# Mutations in a minibinder against an Enterobacterales antitoxin

The target was an antitoxin from Enterobacterales.

Target sequence: MSKSYIVILQYLWCNETGGGIEYTSDCIKFDKRDMAIKHGFKLRESDDFNIGVIDGGKLISFDWMDKPVGESEDTLAQIAELIGLEDAAELREGAK

Starting binder sequence: SDYTEEEIEQIAQDFVDEVMNSPDFEYLPGGRLTAMIWVDKDDNIIKQAVKTRSNRVYYRDEDGEIQSIPAGSFVFKNDNIKKAYKLTFEVEQ

Modelled complex:
């Protein structure tokens, strides 16, 4: 029906054992992109976060602010799995 | 001996430039790149990688070629790492 927006955080680890990137989300849904972006700035522990666009319970876009970054369907499914989107069936509405 | 801050910055900048000029380099959202460098106990650089704000990580494979993968698939582990460096670049689009 209508789209909702979540914050996806990036955690880059880089140390004497190696490195990698992890994506996480508190999976709090917002009705407006600007509110999700505001939430991202409150939550970020690094300078990187993205906006996940959800439609019909599926992640349909992975955005930088208001610009899609062109992810394939397979990549979006990978991101959704990494953040546990399917396990967050009880997604909470974002606070105002 | 350890690399100086200036040496590491130049090494990272050189790899970022190489990545951005590679034929497979994709759209750079937001202008940020994060370079990663791993140095072993013999002071050899054993791995370099660049992450963009998109879901991509670029790295040099065993043949010396720049490759890209989804960021969530990138994992590097090595028992001989002495030190790792992480540097962020803001690049004009």
């Amino acid at each position: 029906m209508s789209k909702s927006y979540i914050v996806i955080l990036q955690y880059l680890w880089c140390n004497e054992t190696g490195g990698g990137i992890e994506y996480t989300s508190d999976c709090i849904k917002f009705d407006k992109r600007d509110m999700a972006i505001k939430h991202g700035f409150k939550l970020r522990e690094s300078d990187d976060f993205n906006i996940g666009v959800i439609d019909g319970g599926k992640l349909i876009s992975f955005d930088w602010m208001d610009k899609p970054v062109g992810e394939s369907e397979d990549t979006l499914a990978q991101i959704a799995e990494l953040i546990g989107l399917e396990d967050a069936a009880e997604l909470r509405e974002g606070a105002k | 001996s350890d690399y100086t801050e200036e040496e590491i910055e130049q090494i990272a900048q050189d790899f970022v430039d190489e990545v951005m000029n590679s034929p497979d380099f994709e759209y750079l959202p937001g202008g940020r790149l994060t370079a990663m460098i791993w140095v072993d106990k013999d002071d050899n650089i054993i791995k370099q990688a660049v992450k963009t704000r998109s879901n991509r990580v670029y790295y040099r494979d065993e043949d010396g070629e720049i490759q890209s993968i989804p960021a969530g698939s990138f994992v590097f582990k090595n028992d001989n790492i002495k030190k790792a460096y992480k540097l962020t670049f803001e690049v004009e689009q």

All structures and changes in binding were computed, and none was measured.

(1) The first mutant combined M36L, W38K and K77H. Binder M36 had rested against target L12 and C14, and binder K77 against target W13. Binder W38 had covered target C14, G18 and G19 and hydrogen-bonded to the N15 and G18 backbone. The predicted affinity trailed that of the starting design, which remained the current lead. Binder L36 kept only target C14, while K38 and H77 merely grazed the target. A flexible lysine probably could not replace the broad tryptophan ring, although no mutation was tested alone.

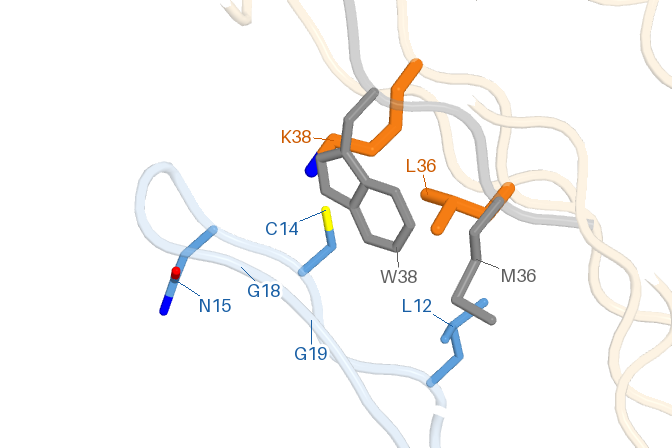
W38K and M36L near target L12, C14, N15, G18 and G19, with old side chains in gray, new ones in orange and target residues in blue. Dashes in these pictures mark polar contacts in a single prediction; the description keeps to bonds found in a majority of the models.

(2) P29N, M36Q and K77F replaced binder residues touching target W64, L12/C14 and W13, respectively. In this variant, the modelled interaction with the target was weakened. Binder N29 made no lasting contact and F77 only faint ones. Binder Q36 kept target L12 and hydrogen-bonded to the W13 backbone but left C14, and binder W38 lost its hydrogen bonds. The polar glutamine may have disturbed the nonpolar patch beside the tryptophan.

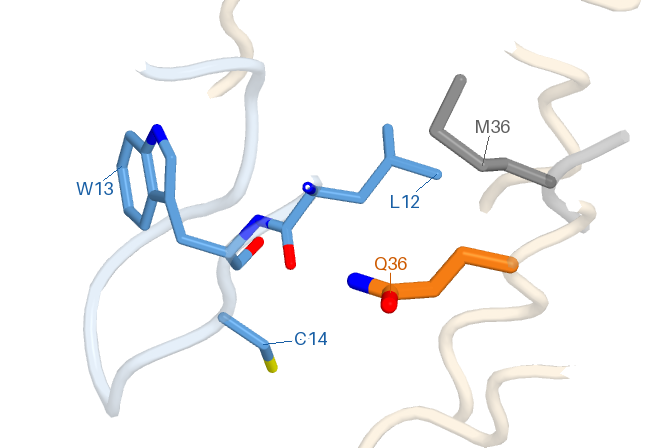
M36Q beside target L12, W13 and C14.

(3) W38K, T52S and I69Q removed the ring covering target C14, G18 and G19, along with two binder side chains that had no stable contact. On this prediction, the mutations would make binding weaker. Binder S52 gained a hydrogen bond to target D48 and Q69 stayed uninvolved, but K38 retained only target C14. Binder R53 also lost its salt bridge to target D48. Loss of the tryptophan, shared with mutant 1, was a plausible cause.

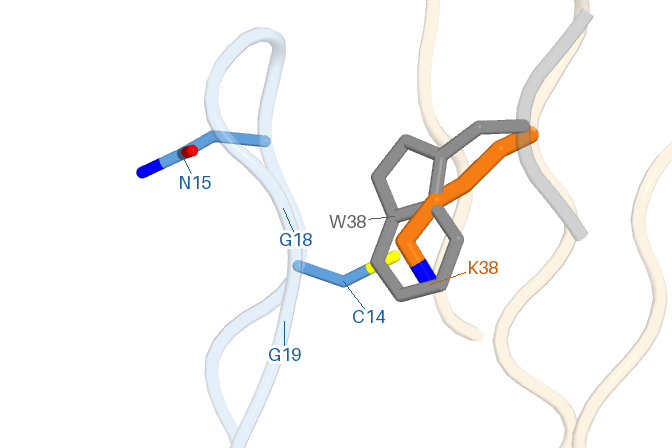
W38K near target C14, N15, G18 and G19.

(4) G30S, M36F and K86V were made together. Binder G30 had skimmed target W64, M36 had touched target L12 and C14, and K86 had touched target L12. Predicted engagement with the target faded. Binder F36 kept both of methionine's partners, V86 moved to target C14, and S30 had no stable partner. Binder F74 also left target G20. These modest shifts did not clearly explain the result.

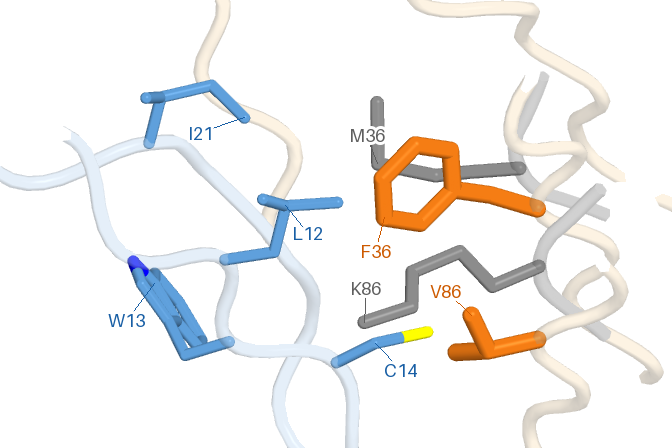
M36F and K86V with target L12, W13, C14 and I21.

(5) R32K and G72H altered a binder arginine paired with target D48 and a loop glycine that lay loosely near target I21 and Y23. The computed effect on binding was positive, and this mutant became the current lead. Binder K32 preserved the salt bridge. Binder H72 reached target Y23 and the helical residues T75, Q78 and L82, hydrogen-bonding to Q78. The gain probably came from placing a polar ring against surface that glycine had left uncovered, though the mutations were not separated.

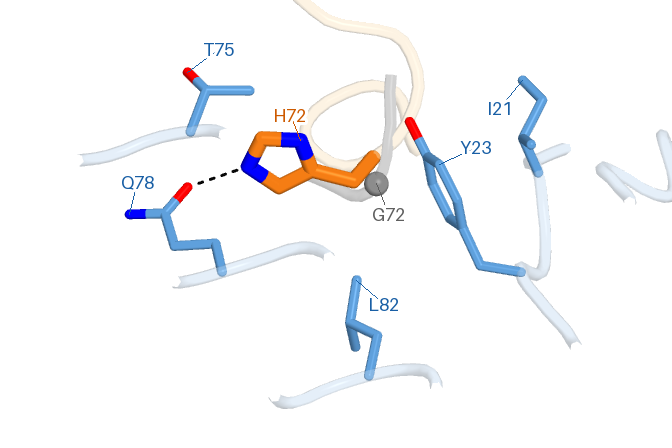
G72H among target I21, Y23, T75, Q78 and L82.

(6) V57I and F74E changed binder V57, which had brushed target I21, and F74, which had lain across target G20 and I21. The predicted affinity fell below that of the current lead. Binder I57 had no lasting contact, and E74 only glanced off the target strand. Neighboring binder residues gained backbone hydrogen bonds, but H72 lost its packing against target Y23, Q78 and L82. A carboxylate probably suited this nonpolar stretch poorly and may have rearranged the loop.

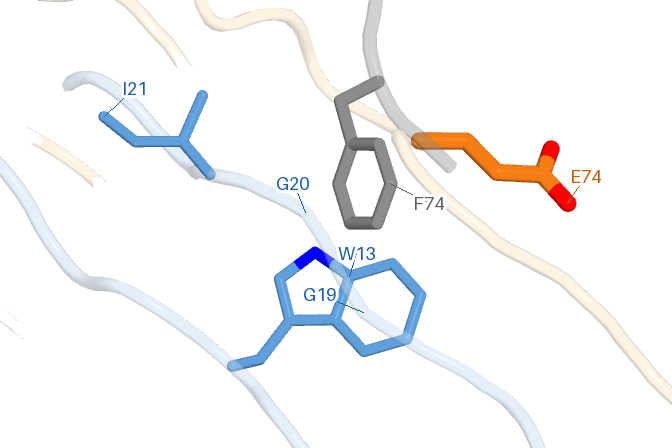
F74E near target W13, G19, G20 and I21.

(7) P29A and V75A trimmed two binder loop residues with marginal contacts, P29 to target W64 and V75 to target W13, G19 and G20. In this variant, the predicted interaction was weakened. Binder A29 grazed target W64 and K67, and A75 grazed target G19. The contacts offered little explanation, although proline and valine may have helped hold their loops in shape.

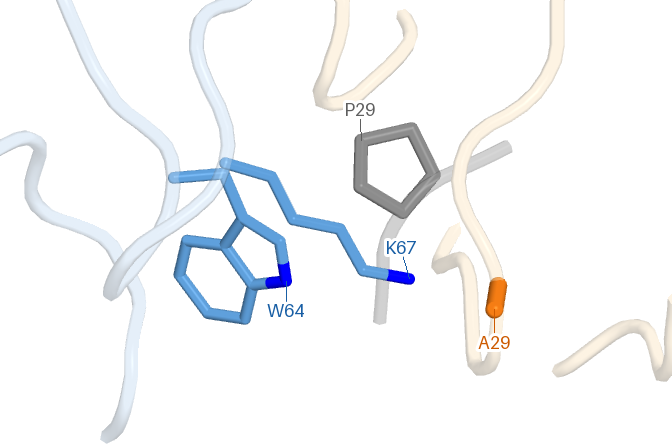
P29A near target W64 and K67.

(8) G31S and S54T replaced a binder glycine with no stable contact and a serine that touched target V69. On this prediction, the pair would make binding stronger, and it was carried into the current lead. Binder S31 settled against target W64, whereas T54 only skimmed target V69 and E71. Binder R53 gained contact with target D48 and a hydrogen bond to the D47 backbone. Closer fit around these target loops may have been responsible.

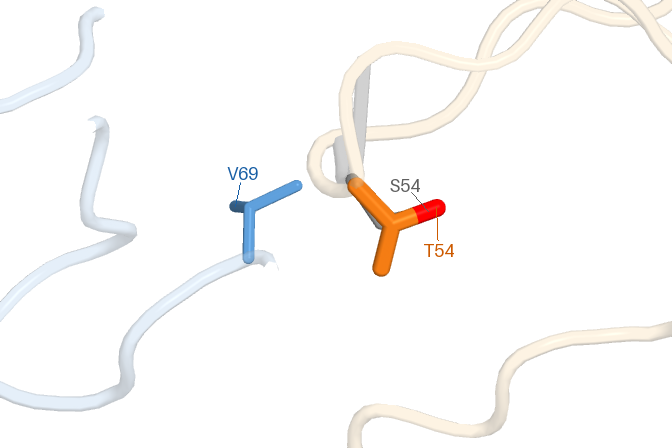
S54T beside target V69.

(9) K32Y and H72G came next. Binder K32 had by then formed a salt bridge with target D47, and H72 had contacted target Y23, T75, Q78 and L82. Modelled engagement with the target faded sharply. Binder Y32 found no stable partner, G72 kept only a backbone hydrogen bond to target Y23, and binder R53 lost its salt bridge to target D47. Uncovering the target helix was a likely cost, since this reversed a mutation from mutant 5, but the tyrosine's share was unresolved.

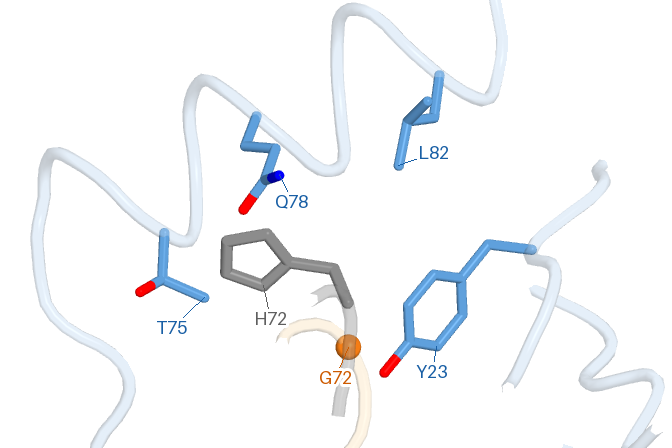
H72G with target Y23, T75, Q78 and L82.

(10) N55Y and F74Y introduced two tyrosines. Binder N55 had hydrogen-bonded to target Q10, Y23 and E71 and touched F62, while binder F74 had covered target G19, G20 and I21. The predicted effect on binding was negative. Binder Y55 spread over target Y23, F62, E71, T75 and I79 but lost asparagine's hydrogen bonds, and Y74 held its partners only loosely. The added bulk apparently did not compensate for the lost polar bonds and looser fit.

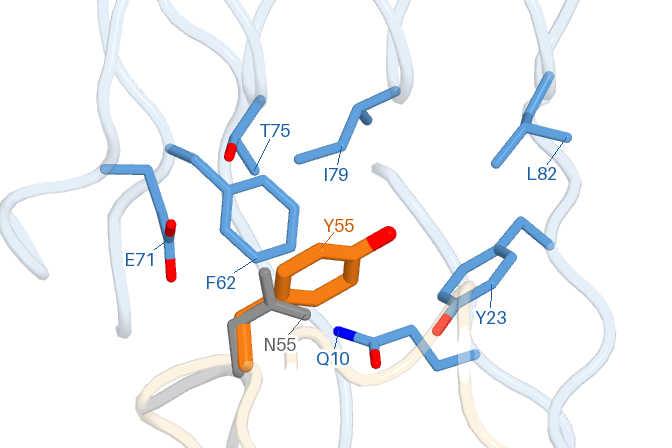
N55Y among target Q10, Y23, F62, E71, T75, I79 and L82.

(11) P29M, A71Q and F74Q replaced binder residues that had grazed target W64, touched target I21 and covered target G19 to I21, respectively. The computed affinity trailed far behind that of the current lead. Binder M29 remained marginal, Q71 exchanged target I21 for a backbone hydrogen bond to Y23, and Q74 shifted to target W13. As in mutant 6, new backbone bonds nearby did not rescue the design. Polar side chains probably covered target I21 and the adjacent glycines poorly.

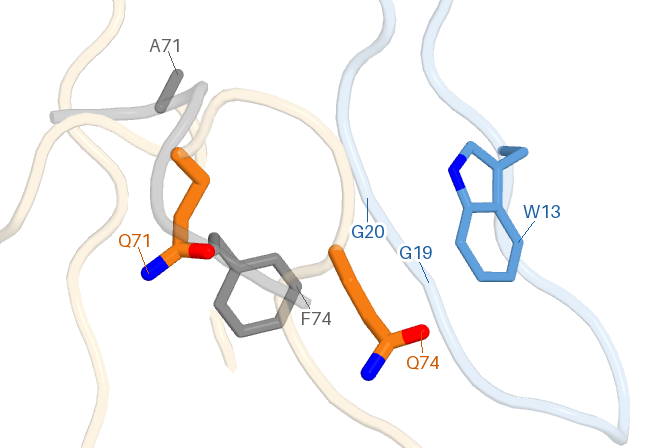
F74Q and A71Q near target W13, G19 and G20, with the old binder laid onto the new pose.

(12) R53N, H72G and I81Y were combined. Binder R53 had formed salt bridges with target D47 and D48 and contacted N50 and W64. Binder H72 had covered target Y23 and the helix around Q78, and I81 had touched target E16 and T17. In this variant, the modelled interaction was greatly weakened. Binder N53 kept target N50 and W64 without the salt bridges, G72 made only faint contacts, and Y81 moved to target C14 and N15. Both designs carrying H72G had thus suffered large losses, again implicating the uncovered helix.

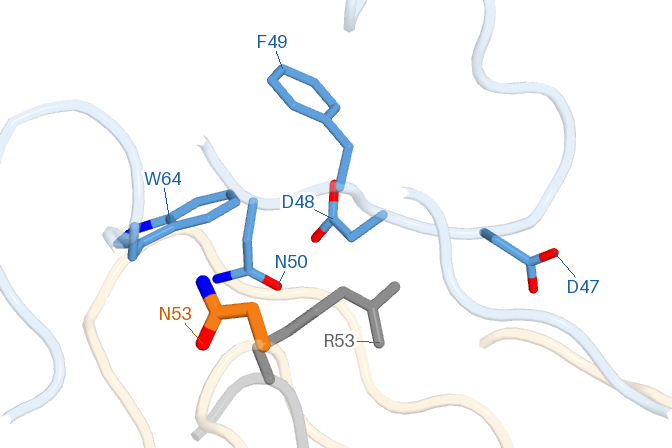
R53N with target D47, D48, F49, N50 and W64.

(13) K32Y, K51Y and R53T removed three positive charges. Binder K32 had paired with target D47, and R53 with target D47 and D48. Binder K51 had hydrogen-bonded to target Q10 and touched L12 and I21. On this prediction, the mutations would make binding stronger, and the mutant became the current lead. Binder Y32 lay against target D48. Binder Y51 kept lysine's partners and added a hydrogen bond to target Y23, while T53 hydrogen-bonded to target Q10 and N50 and kept W64. Aromatic packing and short hydrogen bonds appeared to outweigh the lost salt bridges. The result also suggested that K32Y had not been the main problem in mutant 9.

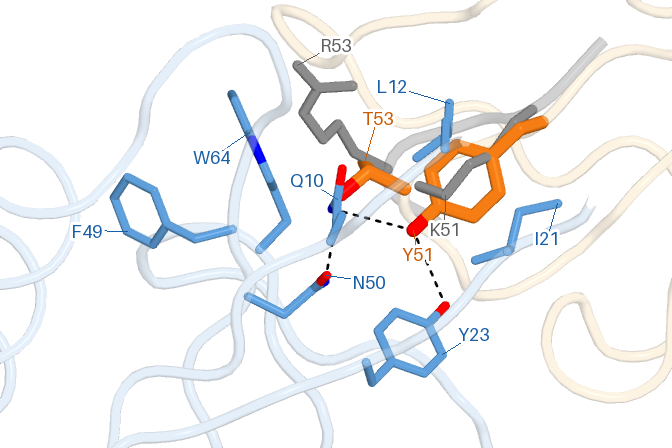
R53T and K51Y among target Q10, L12, I21, Y23, F49, N50 and W64.

(14) T53G, H72W and I81L followed. Binder T53 had contacted target Q10, N50 and W64, H72 had contacted target Y23, Q78 and L82, and I81 had touched target E16 and T17. Predicted engagement with the target faded. Binder W72 covered more of the helix and kept the hydrogen bond to target Q78, and L81 retained isoleucine's partners. Binder G53, however, kept only a backbone bond to target N50. Losing the threonine side chain was the most evident cost, though the larger ring may also have strained the fit.

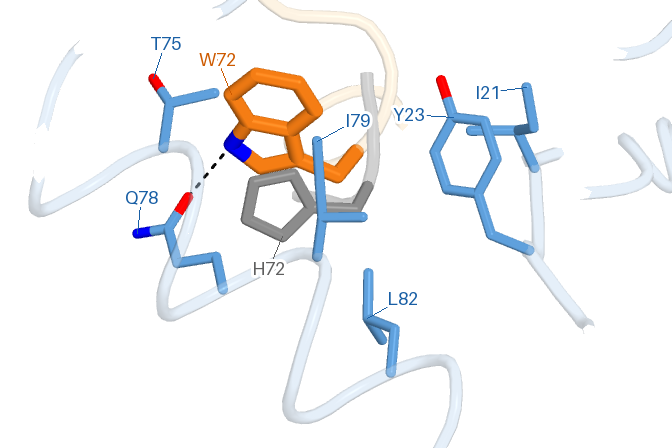
H72W against target I21, Y23, T75, Q78, I79 and L82.

(15) I81R and A84K placed long, positive side chains where binder I81 had touched target E16 and T17, and A84 target C14 and N15. The predicted effect on binding was strongly negative. Despite the acidic target E16, binder R81 found no stable partner. Binder K84 kept target C14 and hydrogen-bonded to the L12 backbone, but binder W38 lost its bonds to the target N15 and G18 backbone. The bulkier residues probably pushed this target turn away from the tryptophan.

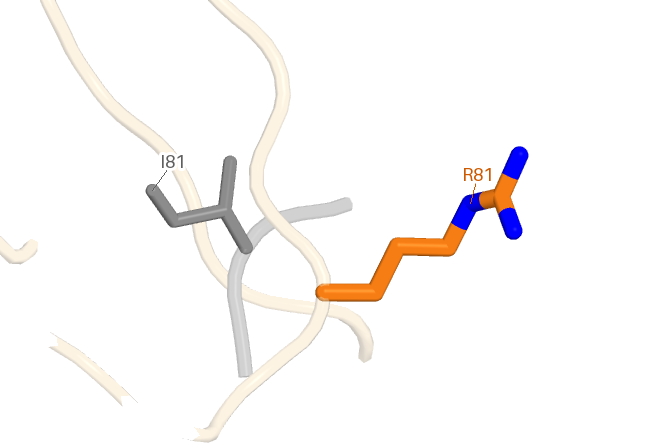
I81R, with the old binder laid onto the new pose and no target residue close enough to be drawn.

(16) F76L and K83R changed binder F76, whose backbone had hydrogen-bonded to that of target G19, and K83, which had no lasting contact. The predicted affinity exceeded that of the current lead, and both mutations were kept. Binder L76 preserved the backbone bond and added contact with target G18, while R83 stayed uninvolved. Farther away, binder G30 and Y32 gained hydrogen bonds to target R44, and binder P29 to target W64, although binder W38 lost its bond to target N15. Leucine may have fitted the turn better, but the distant changes could also have contributed.

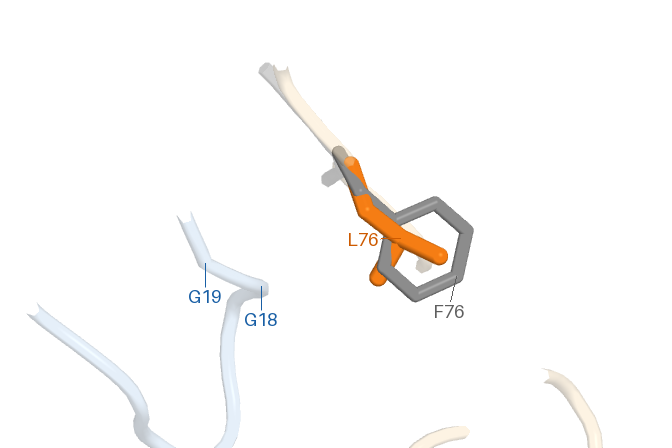
F76L beside target G18 and G19.

(17) M36S, K82R and A84M replaced binder residues that had touched target L12 and C14, grazed target E16, and touched target C14 and N15, respectively. In this variant, the computed interaction was greatly weakened. Binder S36 scarcely reached target L12, R82 had no stable partner, and M84 took up target L12 and C14. Binder W38 lost its hold on target G18. Shrinking position 36 while enlarging position 84 probably distorted the packing around the tryptophan.

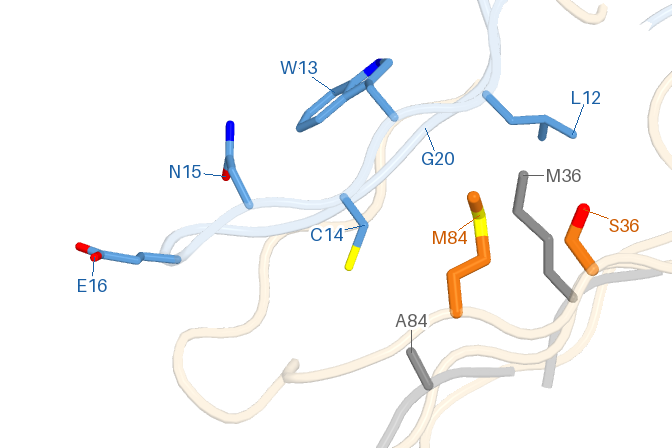
A84M and M36S near target L12, W13, C14, N15, E16 and G20.

Mutant 16 was the best design overall, with a confidently modelled interface and predicted binding far stronger than at the start. It differed from the starting binder by G31S, R32Y, K51Y, R53T, S54T, G72H, F76L and K83R.

Final binder sequence: SDYTEEEIEQIAQDFVDEVMNSPDFEYLPGSYLTAMIWVDKDDNIIKQAVYTTTNRVYYRDEDGEIQSIPAHSFVLKNDNIKRAYKLTFEVEQ

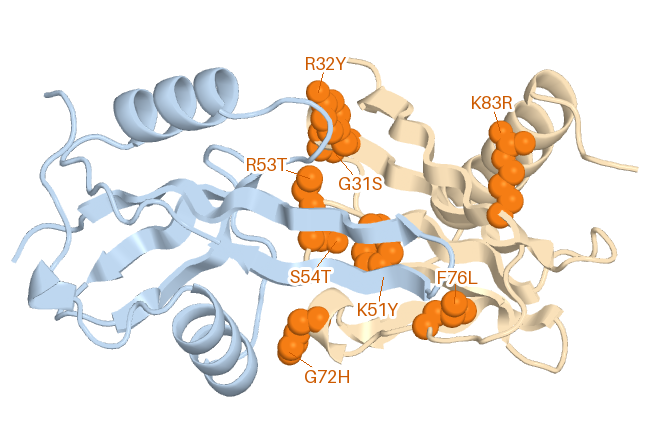
The final complex, with the target in pale blue, the binder in pale orange and side chains that differ from the start as orange spheres.

Because every mutant carried several mutations, the preferences at single positions remained inferences. The predictions favored close, largely nonpolar cover of the target strands and turn from L12 to I21. The binder supplied this through W38, flexible M36, aromatic Y51, compact A71 and A84, and aliphatic L76 and I81, with backbone hydrogen bonds from positions 76 and 78 to target G19 and T17. Around target R44 to N50 and W64, the predictions favored neutral side chains able to pack and hydrogen-bond, namely binder S31, Y32 and T53. Target Y23 and E71 were served by the small amide of binder N55, and target Q78 by the polar ring of binder H72.

The predictions disfavored lysine at binder position 38, glycine at 53 or 72, polar residues at 71, and long side chains at 84. Every mutant replacing binder P29, M36, F74 or I81 also fared worse, although F74 had no stable contact in the final model. Extra bulk at binder positions 55 and 72 widened contact without improving predicted binding, and positive charge was not required opposite target D47 and D48 at binder positions 32 and 53.